Swapping interface residues in an antibody Fv against FliW

The target was the flagellar assembly factor FliW from Carboxydothermus hydrogenoformans: MFILRLFSPAFGEIEADESQIFSFPEGLPGFSHLKKFLLIRHRDNSPFFFLIAIDEPEIYFILIEPSRLLADYHVELSCEQQGLLHLSEETPVLSLNIVRIPPEAKEMIINLKAPVVFNLQEKIARQIILDADYPVRYPIPLSKVKEKADAGTK

The starting Fv, numbered sequentially along each chain, was: VH: QVQLVQPGAEVKKPGTSVKLSCKASGGTFSNYAMHWVRQAPGQGLEWIGEIIPIFGTANYNQKFQGRATLTVDKSTSTAYMELSSLRSEDTAVYYCAREEYYYGSGSYYGMDVWGQGTLLTVSS VL: DIVMTQSPDSLAMSLGERVTLNCKASQSVDSYVSWYQQKPGQSPKLLIYDASNRATGVPDRFSGSGSATDFTLTISSVQAEDVADYHCQQYYDYPWTFGQGTKLEIK

Modelled complex:
Amino acid sequence: MFILRLFSPAFGEIEADESQIFSFPEGLPGFSHLKKFLLIRHRDNSPFFFLIAIDEPEIYFILIEPSRLLADYHVELSCEQQGLLHLSEETPVLSLNIVRIPPEAKEMIINLKAPVVFNLQEKIARQIILDADYPVRYPIPLSKVKEKADAGTK
Amino acid sequence: QVQLVQPGAEVKKPGTSVKLSCKASGGTFSNYAMHWVRQAPGQGLEWIGEIIPIFGTANYNQKFQGRATLTVDKSTSTAYMELSSLRSEDTAVYYCAREEYYYGSGSYYGMDVWGQGTLLTVSS
Amino acid sequence: DIVMTQSPDSLAMSLGERVTLNCKASQSVDSYVSWYQQKPGQSPKLLIYDASNRATGVPDRFSGSGSATDFTLTISSVQAEDVADYHCQQYYDYPWTFGQGTKLEIK
């Protein structure tokens, strides 16, 4: 079992295994040089995840699983996008959205236009720009996140 | 190091259109939201709209409904704002301003780089 | 549209005095407020974002505070170069809107 150890100014010393490492063949917008990221869940049953650049661990993103908060949000990938992610109908997939949470804010802002889609089998991921007319800046109360997380615990 | 360069002035007649340019230098163009803000003489600032090239989205102040069009030419790193059906009330300084949309910790700033503005005068 | 109302409209201060500028939103904008300085004949310059964070290169005599509807820009010890118009702006909901501005002068 491979164990990754790295230091992040935001998270301190991190231990993770190879199942948490994802290859980003084209990186992320603005960070095309960063090809490998560590994905960790904030806590059990939390909708929040952290995506941490392995080569530059001071760079990280906060992600949220939108299906737990937004019943009408649907990630529909084109055939080309599915091919770029090596997806078939049996492939386990995780779709997460980048959020911004300013200090002491009561609402976070979600990028619904461009989810990060993870192939959980081959450990590759991409940020996908959806054809649907979703907003890039979608505010949602943090209290709604806490309320949904509590309900989903059971 | 990023600079936004705009022409100094434009003069137009009512009922015509103008296409104002904003050339970015010293940085990657695709990572920014580009905003347009105007200031009529002696007045405050008024947001016209934004364009975010990497996501292919634009958002407009509805007060400019159907008159304003924001575009980008990625090959020249130039943003454009076209305003049609000009009126004398459109006389103002028009600024382009940049907002970095992606940032490491998920934070981003307000409009941190501004052009010097183009004075548009609409008169017969 | 969310209306941002600044007070006072103008003020004149002596060098070294503490200056407080206010901005009130017509509805909650959470902490999504920025402040801009506009010196005569110049384009605006970002001072504060997210209500309280100083932008890069902004002197520490500038500070911002507030949440929901009431926001404050404070200059702890005003300097001659602080003569400008000061604008608040919300970016909580479209369209983005600015306050009418506060003019700061030195007596």
């Amino acid at each position: 079992m491979f164990i990754l150890r790295l230091f992040s100014p935001a998270f301190g010393e991190i231990e993770a295994d190879e199942s948490q490492i994802f290859s980003f063949p084209e990186g992320l917008p603005g960070f095309s040089h960063l090809k490998k990221f560590l994905l960790i869940r904030h806590r059990d049953n939390s909708p929040f995840f952290f995506l941490i650049a392995i080569d530059e661990p001071e760079i990280y993103f906060i992600l949220i699983e939108p299906s737990r908060l937004l019943a009408d949000y649907h990630v529909e990938l084109s055939c080309e996008q599915q091919g770029l992610l090596h997806l078939s109908e049996e492939t386990p997939v995780l779709s997460l959205n980048i959020v911004r949470i300013p200090p002491e804010a009561k609402e976070m802002i979600i990028n619904l236009k461009a989810p990060v889609v993870f192939n959980l089998q081959e450990k590759i991921a991409r940020q996908i720009i959806l054809d649907a007319d979703y907003p890039v800046r979608y505010p949602i109360p943090l209290s709604k996140v806490k309320e949904k997380a509590d309900a989903g615990t059971k | 190091q990023v600079q936004l360069v705009q022409p100094g002035a434009e003069v137009k007649k009512p009922g015509t259109s103008v296409k104002l340019s904003c050339k970015a230098s010293g940085g990657t163009f695709s990572n920014y939201a580009m905003h347009w803000v105007r200031q009529a003489p002696g007045q405050g600032l008024e947001w016209i709209g934004e364009i975010i090239p990497i996501f292919g989205t634009a958002n407009y102040n509805q007060k400019f409904q159907g008159r304003a069009t924001l575009t980008v030419d990625k090959s020249t790193s130039t943003a454009y704002m076209e305003l049609s059906s000009l009126r004398s009330e459109d006389t103002a300084v028009y600024y382009c301003a940049r907002e970095e949309y992606y940032y490491g910790s998920g934070s981003y700033y307000g409009m941190d780089v501004w052009g010097q503005g183009t004075l548009l005068t609409v008169s017969s | 549209d969310i209306v941002m109302t600044q007070s006072p409209d103008s003020l004149a201060m002596s060098l070294g005095e503490r200056v407080t500028l206010n901005c009130k939103a017509s509805q909650s904008v959470d902490s999504y407020v920025s402040w801009y300085q506009q010196k005569p004949g110049q384009s605006p310059k970002l001072l504060i974002y997210d209500a309280s964070n100083r932008a890069t290169g902004v002197p520490d005599r500038f500070s911002g505070s507030g949440s929901a509807t009431d926001f404050t820009l404070t200059i702890s010890s005003v300097q001659a170069e602080d003569v400008a118009d000061y604008h608040c702006q919300q970016y909580y909901d479209y369209p983005w809107t600015f306050g009418q501005g506060t003019k700061l002068e030195i007596k």

All structures and binding outcomes here were computed rather than measured, and only experiments could confirm them.

The first design combined heavy-chain A33D, Y102V and Y108V. Tyr102 in CDR-H3 had rested on target Pro29 and hydrogen-bonded to Gln127. Ala33 in CDR-H1 had only grazed target Arg137, and Tyr108 had brushed both that arginine and Arg100. By the model, this design was less likely to bind than the start. The Fv adopted a different pose, with Asp33 salt-bridged to target Arg43, Val102 on target Glu15 and Val108 on target Lys154. The valines may have been too short to support the original arrangement, though the new charge could also have contributed.

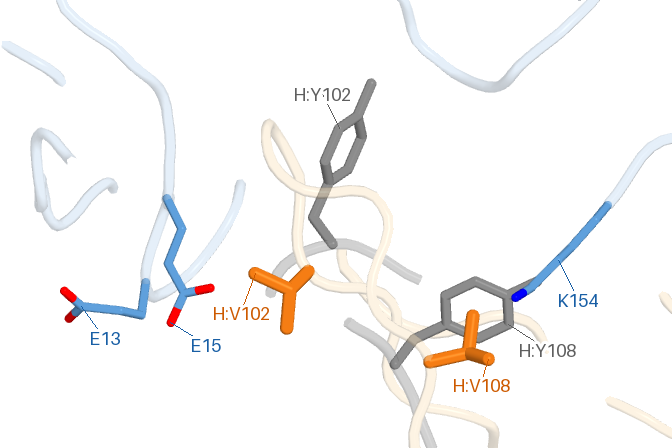
Heavy-chain Y102V and Y108V near target Glu15 and Lys154, with the old binder laid onto the new pose (old side chains gray, new ones orange, target residues blue). In every panel, a dashed line is a polar contact in that particular model; the text goes by what most predictions agree on, which may be fewer bonds.

Again from the start, the next design made heavy-chain F55Y with light-chain D93S and Y94T. Phe55 in CDR-H2 had sat on a hydrophobic patch of target Ala114, Ile129 and Val136. In CDR-L3, Asp93 had no lasting contact and Tyr94 only skimmed target Arg137. The model rated this design more likely to bind, making it the running best. Tyr55 kept the patch, reached target Lys113 and hydrogen-bonded to Asn111, while neither new light-chain residue engaged FliW. The added hydroxyl was a tempting explanation, but this comparison could not separate the three swaps.

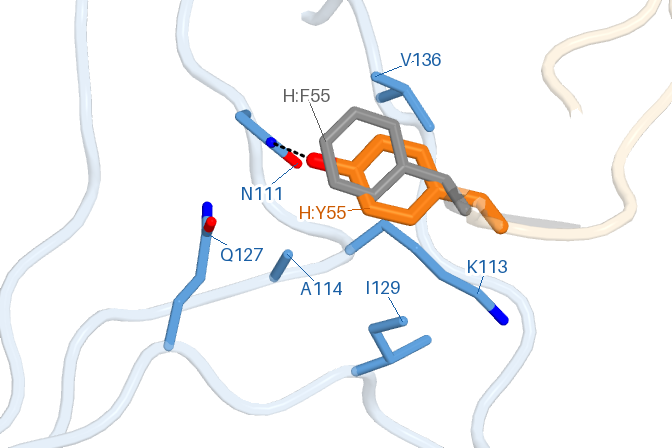
Heavy-chain F55Y beside target Asn111, Lys113, Ala114, Ile129 and Val136.

Heavy-chain Y55F and G56D came next, removing the hydroxyl that met target Asn111 and replacing a neighboring glycine that had no stable contact. Predicted binding became less likely. Phe55 held the hydrophobic patch without Asn111 or Lys113, Asp56 found no partner, and heavy-chain Ser105 stopped leaning on target Tyr60. Losing glycine's backbone freedom may have been part of the cost.

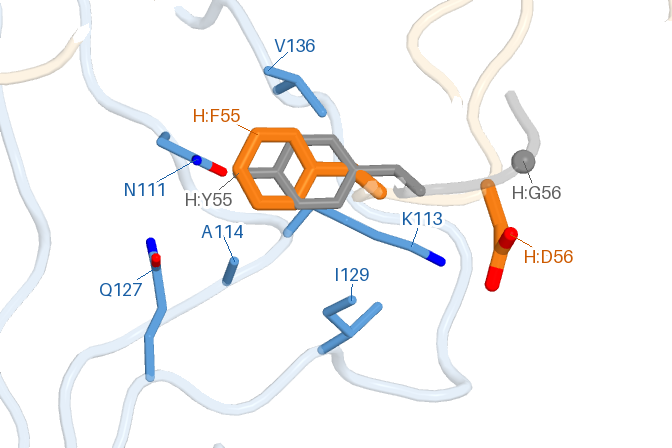
Heavy-chain Y55F and G56D near target Asn111, Lys113 and Val136.

Another design paired heavy-chain Y55F with G110Y in CDR-H3. Tyr55 had bridged target Asn111 and the hydrophobic patch, whereas Gly110 had stayed clear of FliW. This pair was far less likely to bind, by the model. No reliable pose emerged, so contacts could not explain the drop. One possibility was that the loop had no room for a ring at position 110.

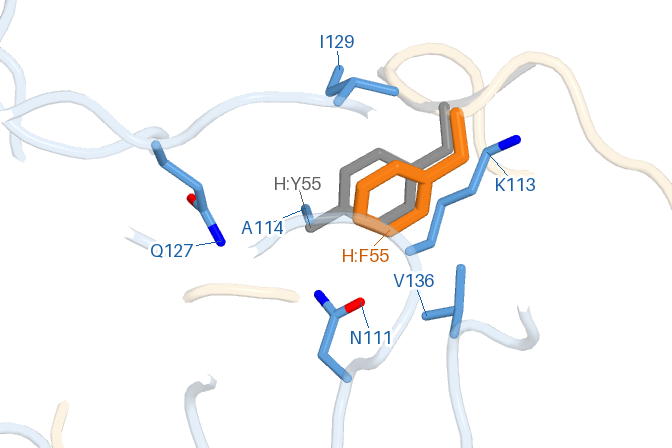
Heavy-chain Y55F with target Asn111, Ala114 and Ile129.

Heavy-chain Y55F was then joined by G104A and S105P in CDR-H3. Gly104 had lightly touched target Tyr60 and Phe61, while Ser105 had lain against Tyr60 and hydrogen-bonded to the target Glu58 backbone. The model judged binding slightly less likely. Phe55 again gave up target Asn111, and Ala104 behaved much like the glycine. Pro105 met target Tyr60 and Ile62 but could not donate a hydrogen bond, which may have made it a poor trade.

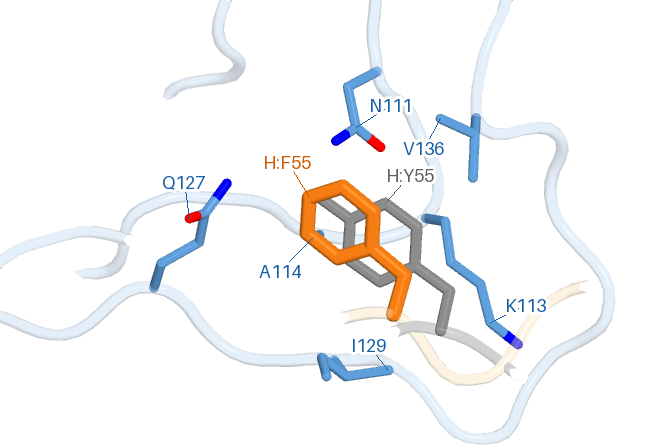
Heavy-chain Y55F alongside target Asn111, Lys113 and Ile129.

The following design put heavy-chain Y55F together with Y102L. In the running best, Tyr55 had its bond to target Asn111, and Tyr102 made only glancing contact with target Arg137. The modelled chance of binding fell sharply. Phe55 stayed on its patch without the hydrogen bond, and Leu102 had no consistent contact. These small changes did not account for so large a loss, although the starting pose hinted that a ring at 102 could be useful near target Pro29.

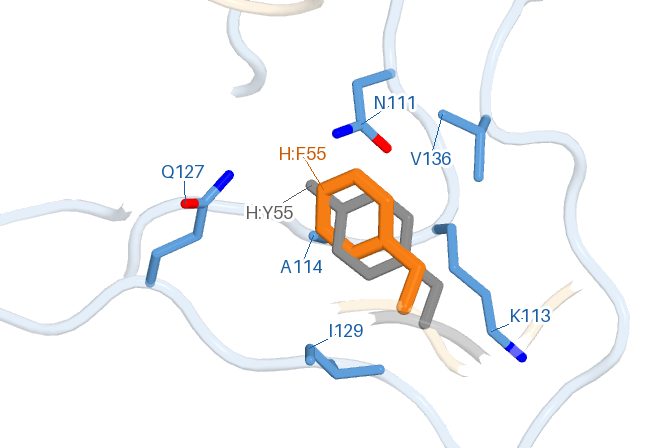
Heavy-chain Y55F among target Lys113, Ala114, Ile129 and Val136.

Next, heavy-chain Y55F was combined with light-chain T94Y, changing the partner of target Asn111 and a threonine that had not engaged FliW. This design came out slightly more likely to bind in the model and became the running best. Tyr94 hydrogen-bonded to target Arg137, Phe55 covered target Ala114 and Val136, and heavy-chain Ser105 added a backbone-to-backbone bond with target Tyr60.

Only light-chain D93S now distinguished the running best from the start, so the net gain belonged to that swap. Ser93 had shown no direct contact, which suggested an effect on charge or loop shape.

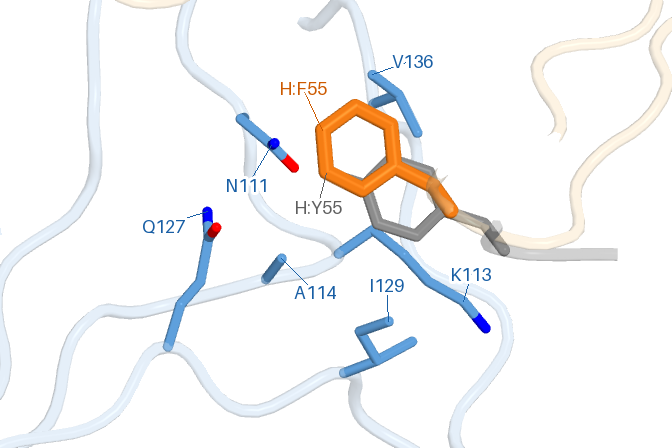
Heavy-chain Y55F next to target Asn111, Ala114 and Val136.

On that background came heavy-chain I54F and light-chain Y94T. Ile54 in CDR-H2 had pressed against target Pro29, and Tyr94 had bonded to target Arg137. Binding was far less likely by the model, which could not settle on a placement for the Fv. A rigid ring might have crowded Pro29, but there were no trustworthy contacts to check this against.

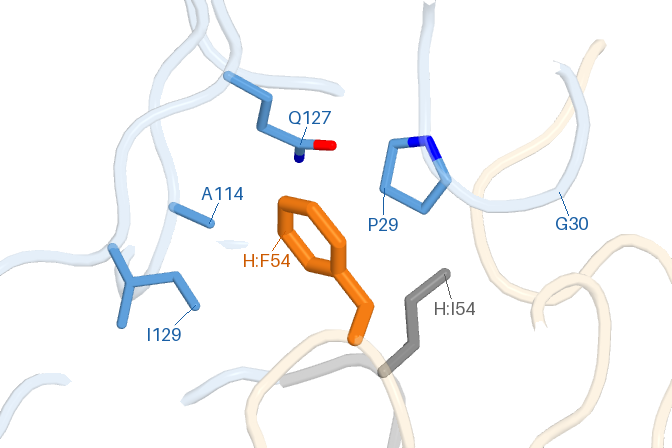
Heavy-chain I54F near target Pro29, Gly30 and Ile129.

Heavy-chain S105L was also tried with light-chain Y94T. Ser105 had hydrogen-bonded to the backbones of target Glu58 and Tyr60, and Tyr94 to target Arg137. The model made this design much less likely to bind. All of those bonds disappeared, although Leu105 lay against target Tyr60 and Ile62. As with proline, extra nonpolar contact apparently did not repay the lost bonds along this target strand, but Y94T could have shared the blame.

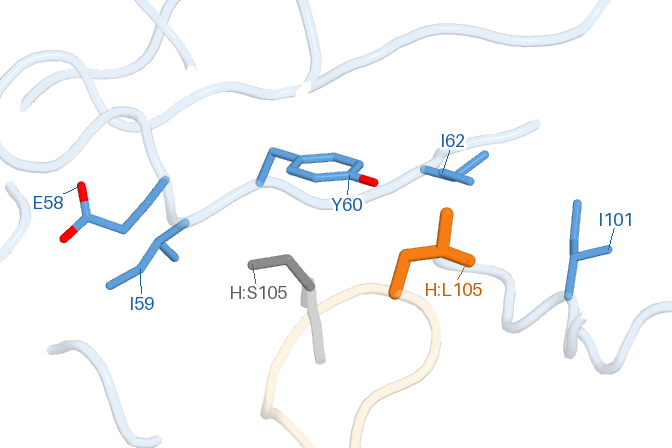
Heavy-chain S105L beside target Glu58, Tyr60 and Ile62.

A further design used heavy-chain S105Y and light-chain N53Q, replacing the strand-binding serine and a CDR-L2 asparagine that just reached target Pro103. The predicted likelihood of binding was about the same, and the running best was kept. Tyr105 only brushed the target around Arg100, while Gln53 settled on Pro103. Heavy-chain Tyr101 gained target Phe31 and Phe61, but light-chain Tyr94 lost its bond to Arg137. Gains and losses seemed to cancel, so serine was not the only workable residue at 105.

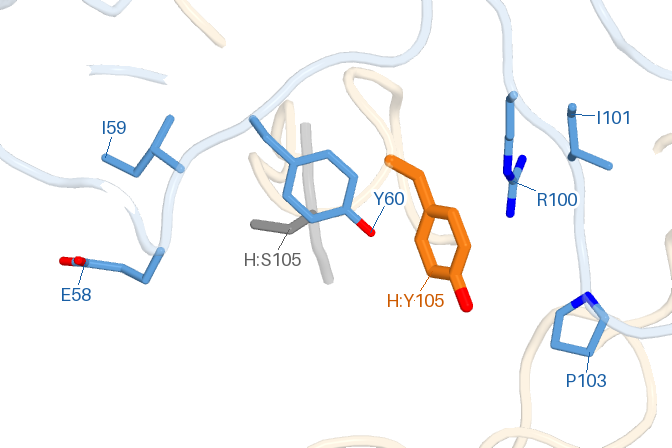
Heavy-chain S105Y with target Glu58, Tyr60, Arg100 and Pro103.

Light-chain S31R was then tested alone. Ser31 in CDR-L1 had been at the fringe of target Glu104 and Ala105. The model saw essentially no change in the chance of binding, and the swap was not kept. Arg31 lay along both residues but formed no salt bridge with Glu104. Contact from a flexible side chain on this loop was perhaps worth little by itself.

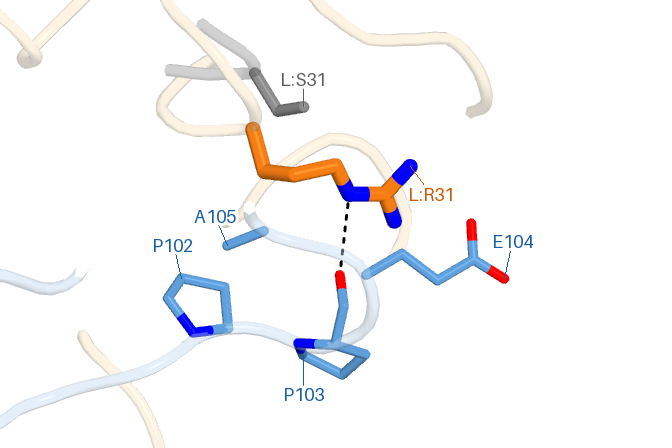
Light-chain S31R beside target Glu104 and Ala105.

The same light-chain S31R was next combined with heavy-chain Y101Q and Y108T. In CDR-H3, Tyr101 had only grazed target Arg137, and Tyr108 had no persistent contact. This combination was more likely to bind, by the model, and all three swaps entered the running best. Arg31 now also hydrogen-bonded to the target Pro103 backbone. Gln101 and Thr108 did little directly, but heavy-chain Tyr102 gained target Pro29 and Ile98, even as heavy-chain Glu50 lost its salt bridge to Arg137. Since S31R alone had been neutral, trimming the underused rings plausibly helped CDR-H3 to seat differently.

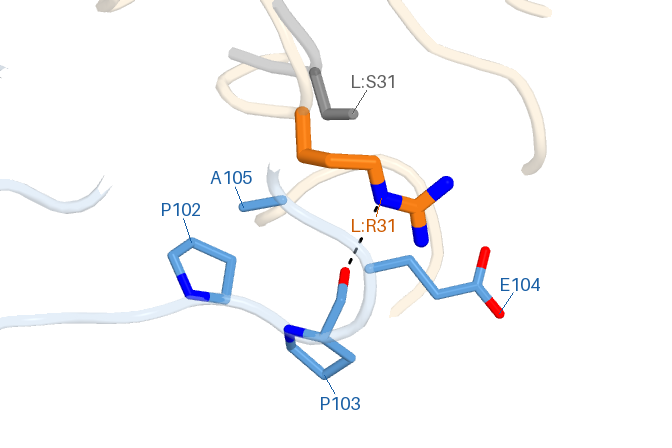
Light-chain S31R along target Pro103, Glu104 and Ala105.

Heavy-chain Y102H and Y103W followed. Tyr102 had by now nestled among target Leu28, Pro29, Phe31, Phe61 and Ile98, with a hydrogen bond to Gln127, while Tyr103 leaned on target Arg100. The model found binding far less likely and gave no dependable pose. A smaller, more polar histidine probably suited that hydrophobic site poorly, though the two swaps were not separated here.

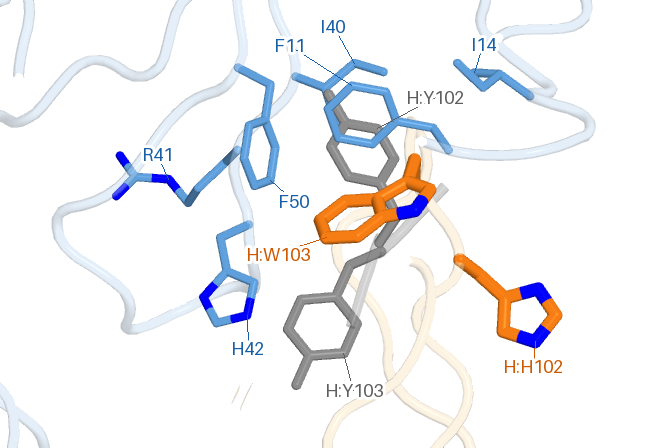
Heavy-chain Y102H and Y103W near target Phe11, Ile40 and His42, with the old binder laid onto the new pose.

Another design made heavy-chain Q101Y and T108Y with light-chain Y94T. Gln101 had faintly touched target Val136, Tyr94 had done the same at target Arg137, and Thr108 had no regular partner. By the model, it was probably less likely to bind. Tyr101 nevertheless hydrogen-bonded to target Asn111 and rested on Val136, and the heavy-chain Glu50 salt bridge returned, while Tyr108 and Thr94 stayed unengaged. The contacts did not explain the apparent decline.

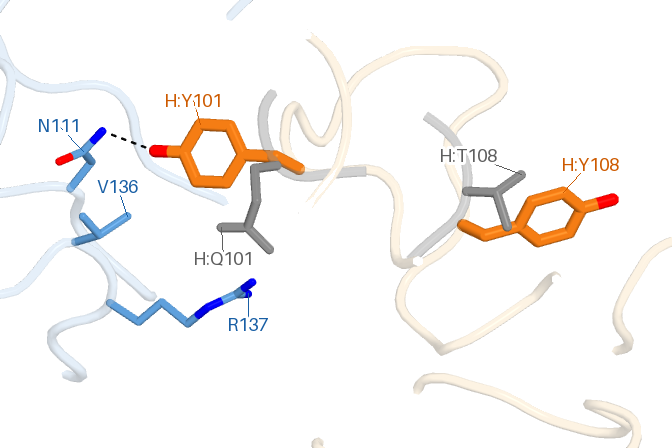
Heavy-chain Q101Y and T108Y with target Asn111, Val136 and Arg137.

Light-chain D50F and Y91W were tried together. Asp50 in CDR-L2 had formed a salt bridge with target Arg100 and touched Pro102, while the backbone of Tyr91 in CDR-L3 had hydrogen-bonded to target Arg137. The computed likelihood of binding dropped steeply, and the pose was left uncertain. Removing the charge partner of Arg100 was a plausible cause, as was crowding by the larger tryptophan.

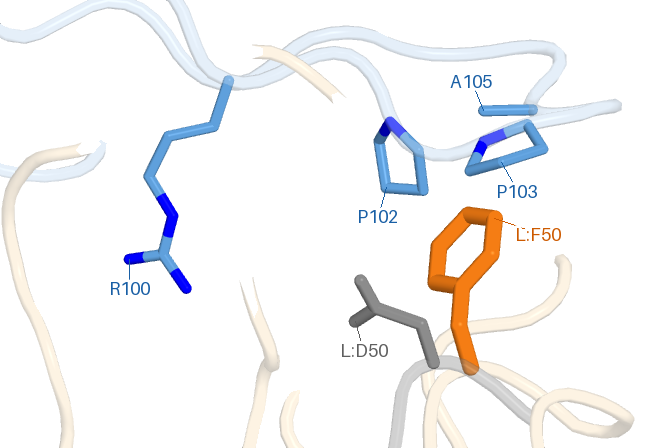
Light-chain D50F near target Arg100 and Pro102.

Then came heavy-chain M34I and F55Y. Met34 in CDR-H1 had made no sustained contact, and Phe55 had covered target Ala114, Ile129 and Val136. The model rated this design about as likely to bind as the running best, which stayed in place. Tyr55 recovered target Asn111 and Lys113, and heavy-chain Tyr109 bonded to target Arg137. This suggested that the ring at 55 mattered more than its hydroxyl.

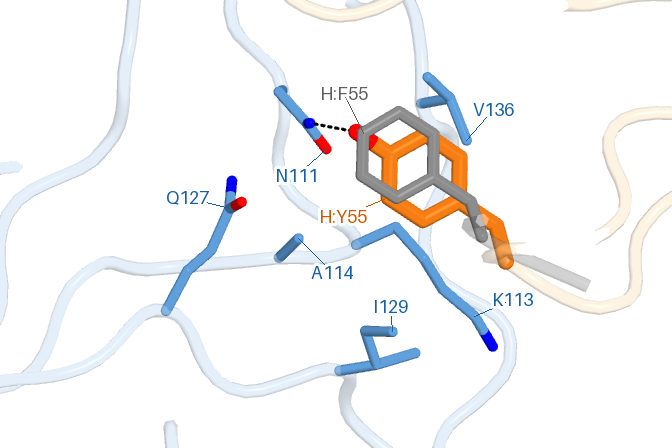
Heavy-chain F55Y against target Asn111, Lys113 and Val136.

Light-chain N53K changed only the asparagine at the edge of target Pro103. It left the Fv less likely to bind, according to the model. Lys53 made fuller contact with Pro103, but heavy-chain Tyr102 moved from target Pro29 and Ile98 toward Ile59 and Tyr60, and heavy-chain Asn31 came off target Gly30. A positive charge on the side facing target Arg100 may have unsettled the wider interface.

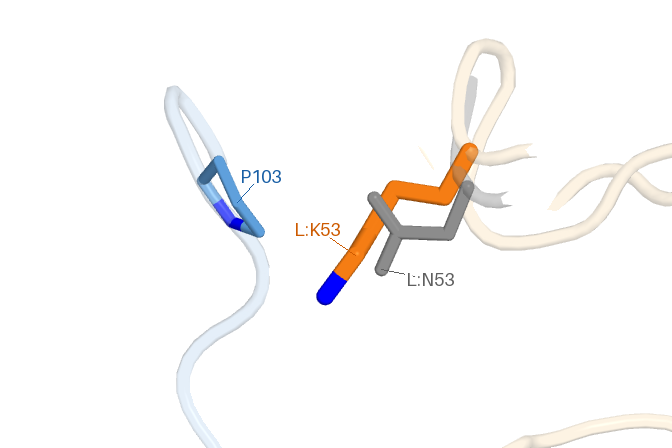
Light-chain N53K beside target Pro103.

Heavy-chain Y103W, G106K and Y109W were then combined in CDR-H3. Both tyrosines had leaned on target Arg100, and Gly106 had no settled contact. The model found this design more likely to bind, and it became the running best. Trp103 spread across target Ile98, Val99, Arg100, Ile109, Ile110, Asn111 and Val136. Lys106 lay against target Glu58 and Ile59, and Trp109 kept Arg100. Heavy-chain Glu50 and light-chain Tyr94 also regained their bonds to target Arg137.

The broad indole at 103 plausibly covered this largely hydrophobic surface better, though no swap was isolated. Its presence here also pointed to Y102H as the likelier problem in the earlier pairing.

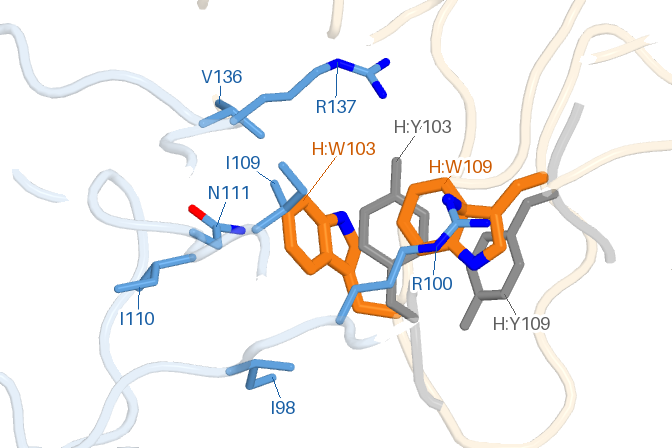
Heavy-chain Y103W and Y109W among target Ile98, Arg100, Ile109 and Val136.

That design was the best overall and, by the model, far more likely to bind than the start, with a confidently predicted interface. It carried heavy-chain Y101Q, Y103W, G106K, Y108T and Y109W, plus light-chain S31R and D93S.

Its sequence was: VH: QVQLVQPGAEVKKPGTSVKLSCKASGGTFSNYAMHWVRQAPGQGLEWIGEIIPIFGTANYNQKFQGRATLTVDKSTSTAYMELSSLRSEDTAVYYCAREEQYWGSKSTWGMDVWGQGTLLTVSS VL: DIVMTQSPDSLAMSLGERVTLNCKASQSVDRYVSWYQQKPGQSPKLLIYDASNRATGVPDRFSGSGSATDFTLTISSVQAEDVADYHCQQYYSYPWTFGQGTKLEIK

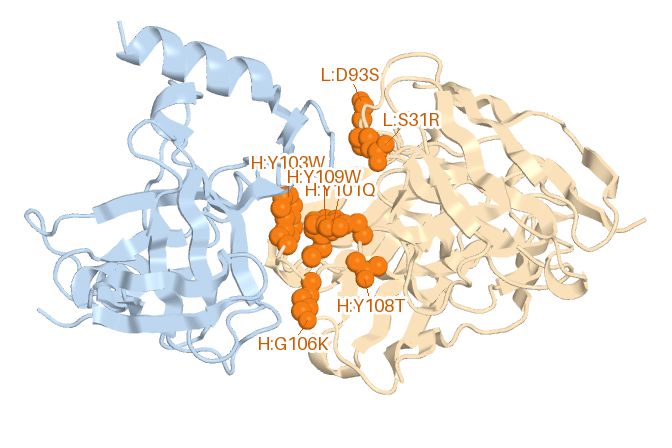
The whole final complex, with FliW pale blue, the Fv pale orange and side chains that differ from the start as orange spheres.

Overall, the predictions favored aromatic side chains on FliW's hydrophobic surfaces: heavy-chain Tyr102 at the target Pro29 to Phe31 loop, Trp103 across target Ile98 and Ile109, and either Phe or Tyr at heavy-chain 55. They also favored keeping partners for the target's arginines. Light-chain Asp50 and heavy-chain Trp109 met Arg100, while heavy-chain Glu50 and Glu99 and light-chain Tyr94 and Trp96 surrounded Arg137. Hydrogen bonds to the target backbone came from heavy-chain Asn31 and Ser105 and light-chain Asp30, Arg31 and Tyr32. The preferred designs had smaller, neutral polar residues at heavy-chain 101 and 108 and light-chain 93.

The predictions went against lysine at light-chain 53. They also disfavored designs that shrank heavy-chain Tyr102, put Leu or, more mildly, Pro at heavy-chain 105, placed Asp at heavy-chain 56, or added aromatic bulk at heavy-chain 54 or 110 or light-chain 50 and 91. Those swaps were only tested in combinations, so each was a reason for caution rather than a firm rule.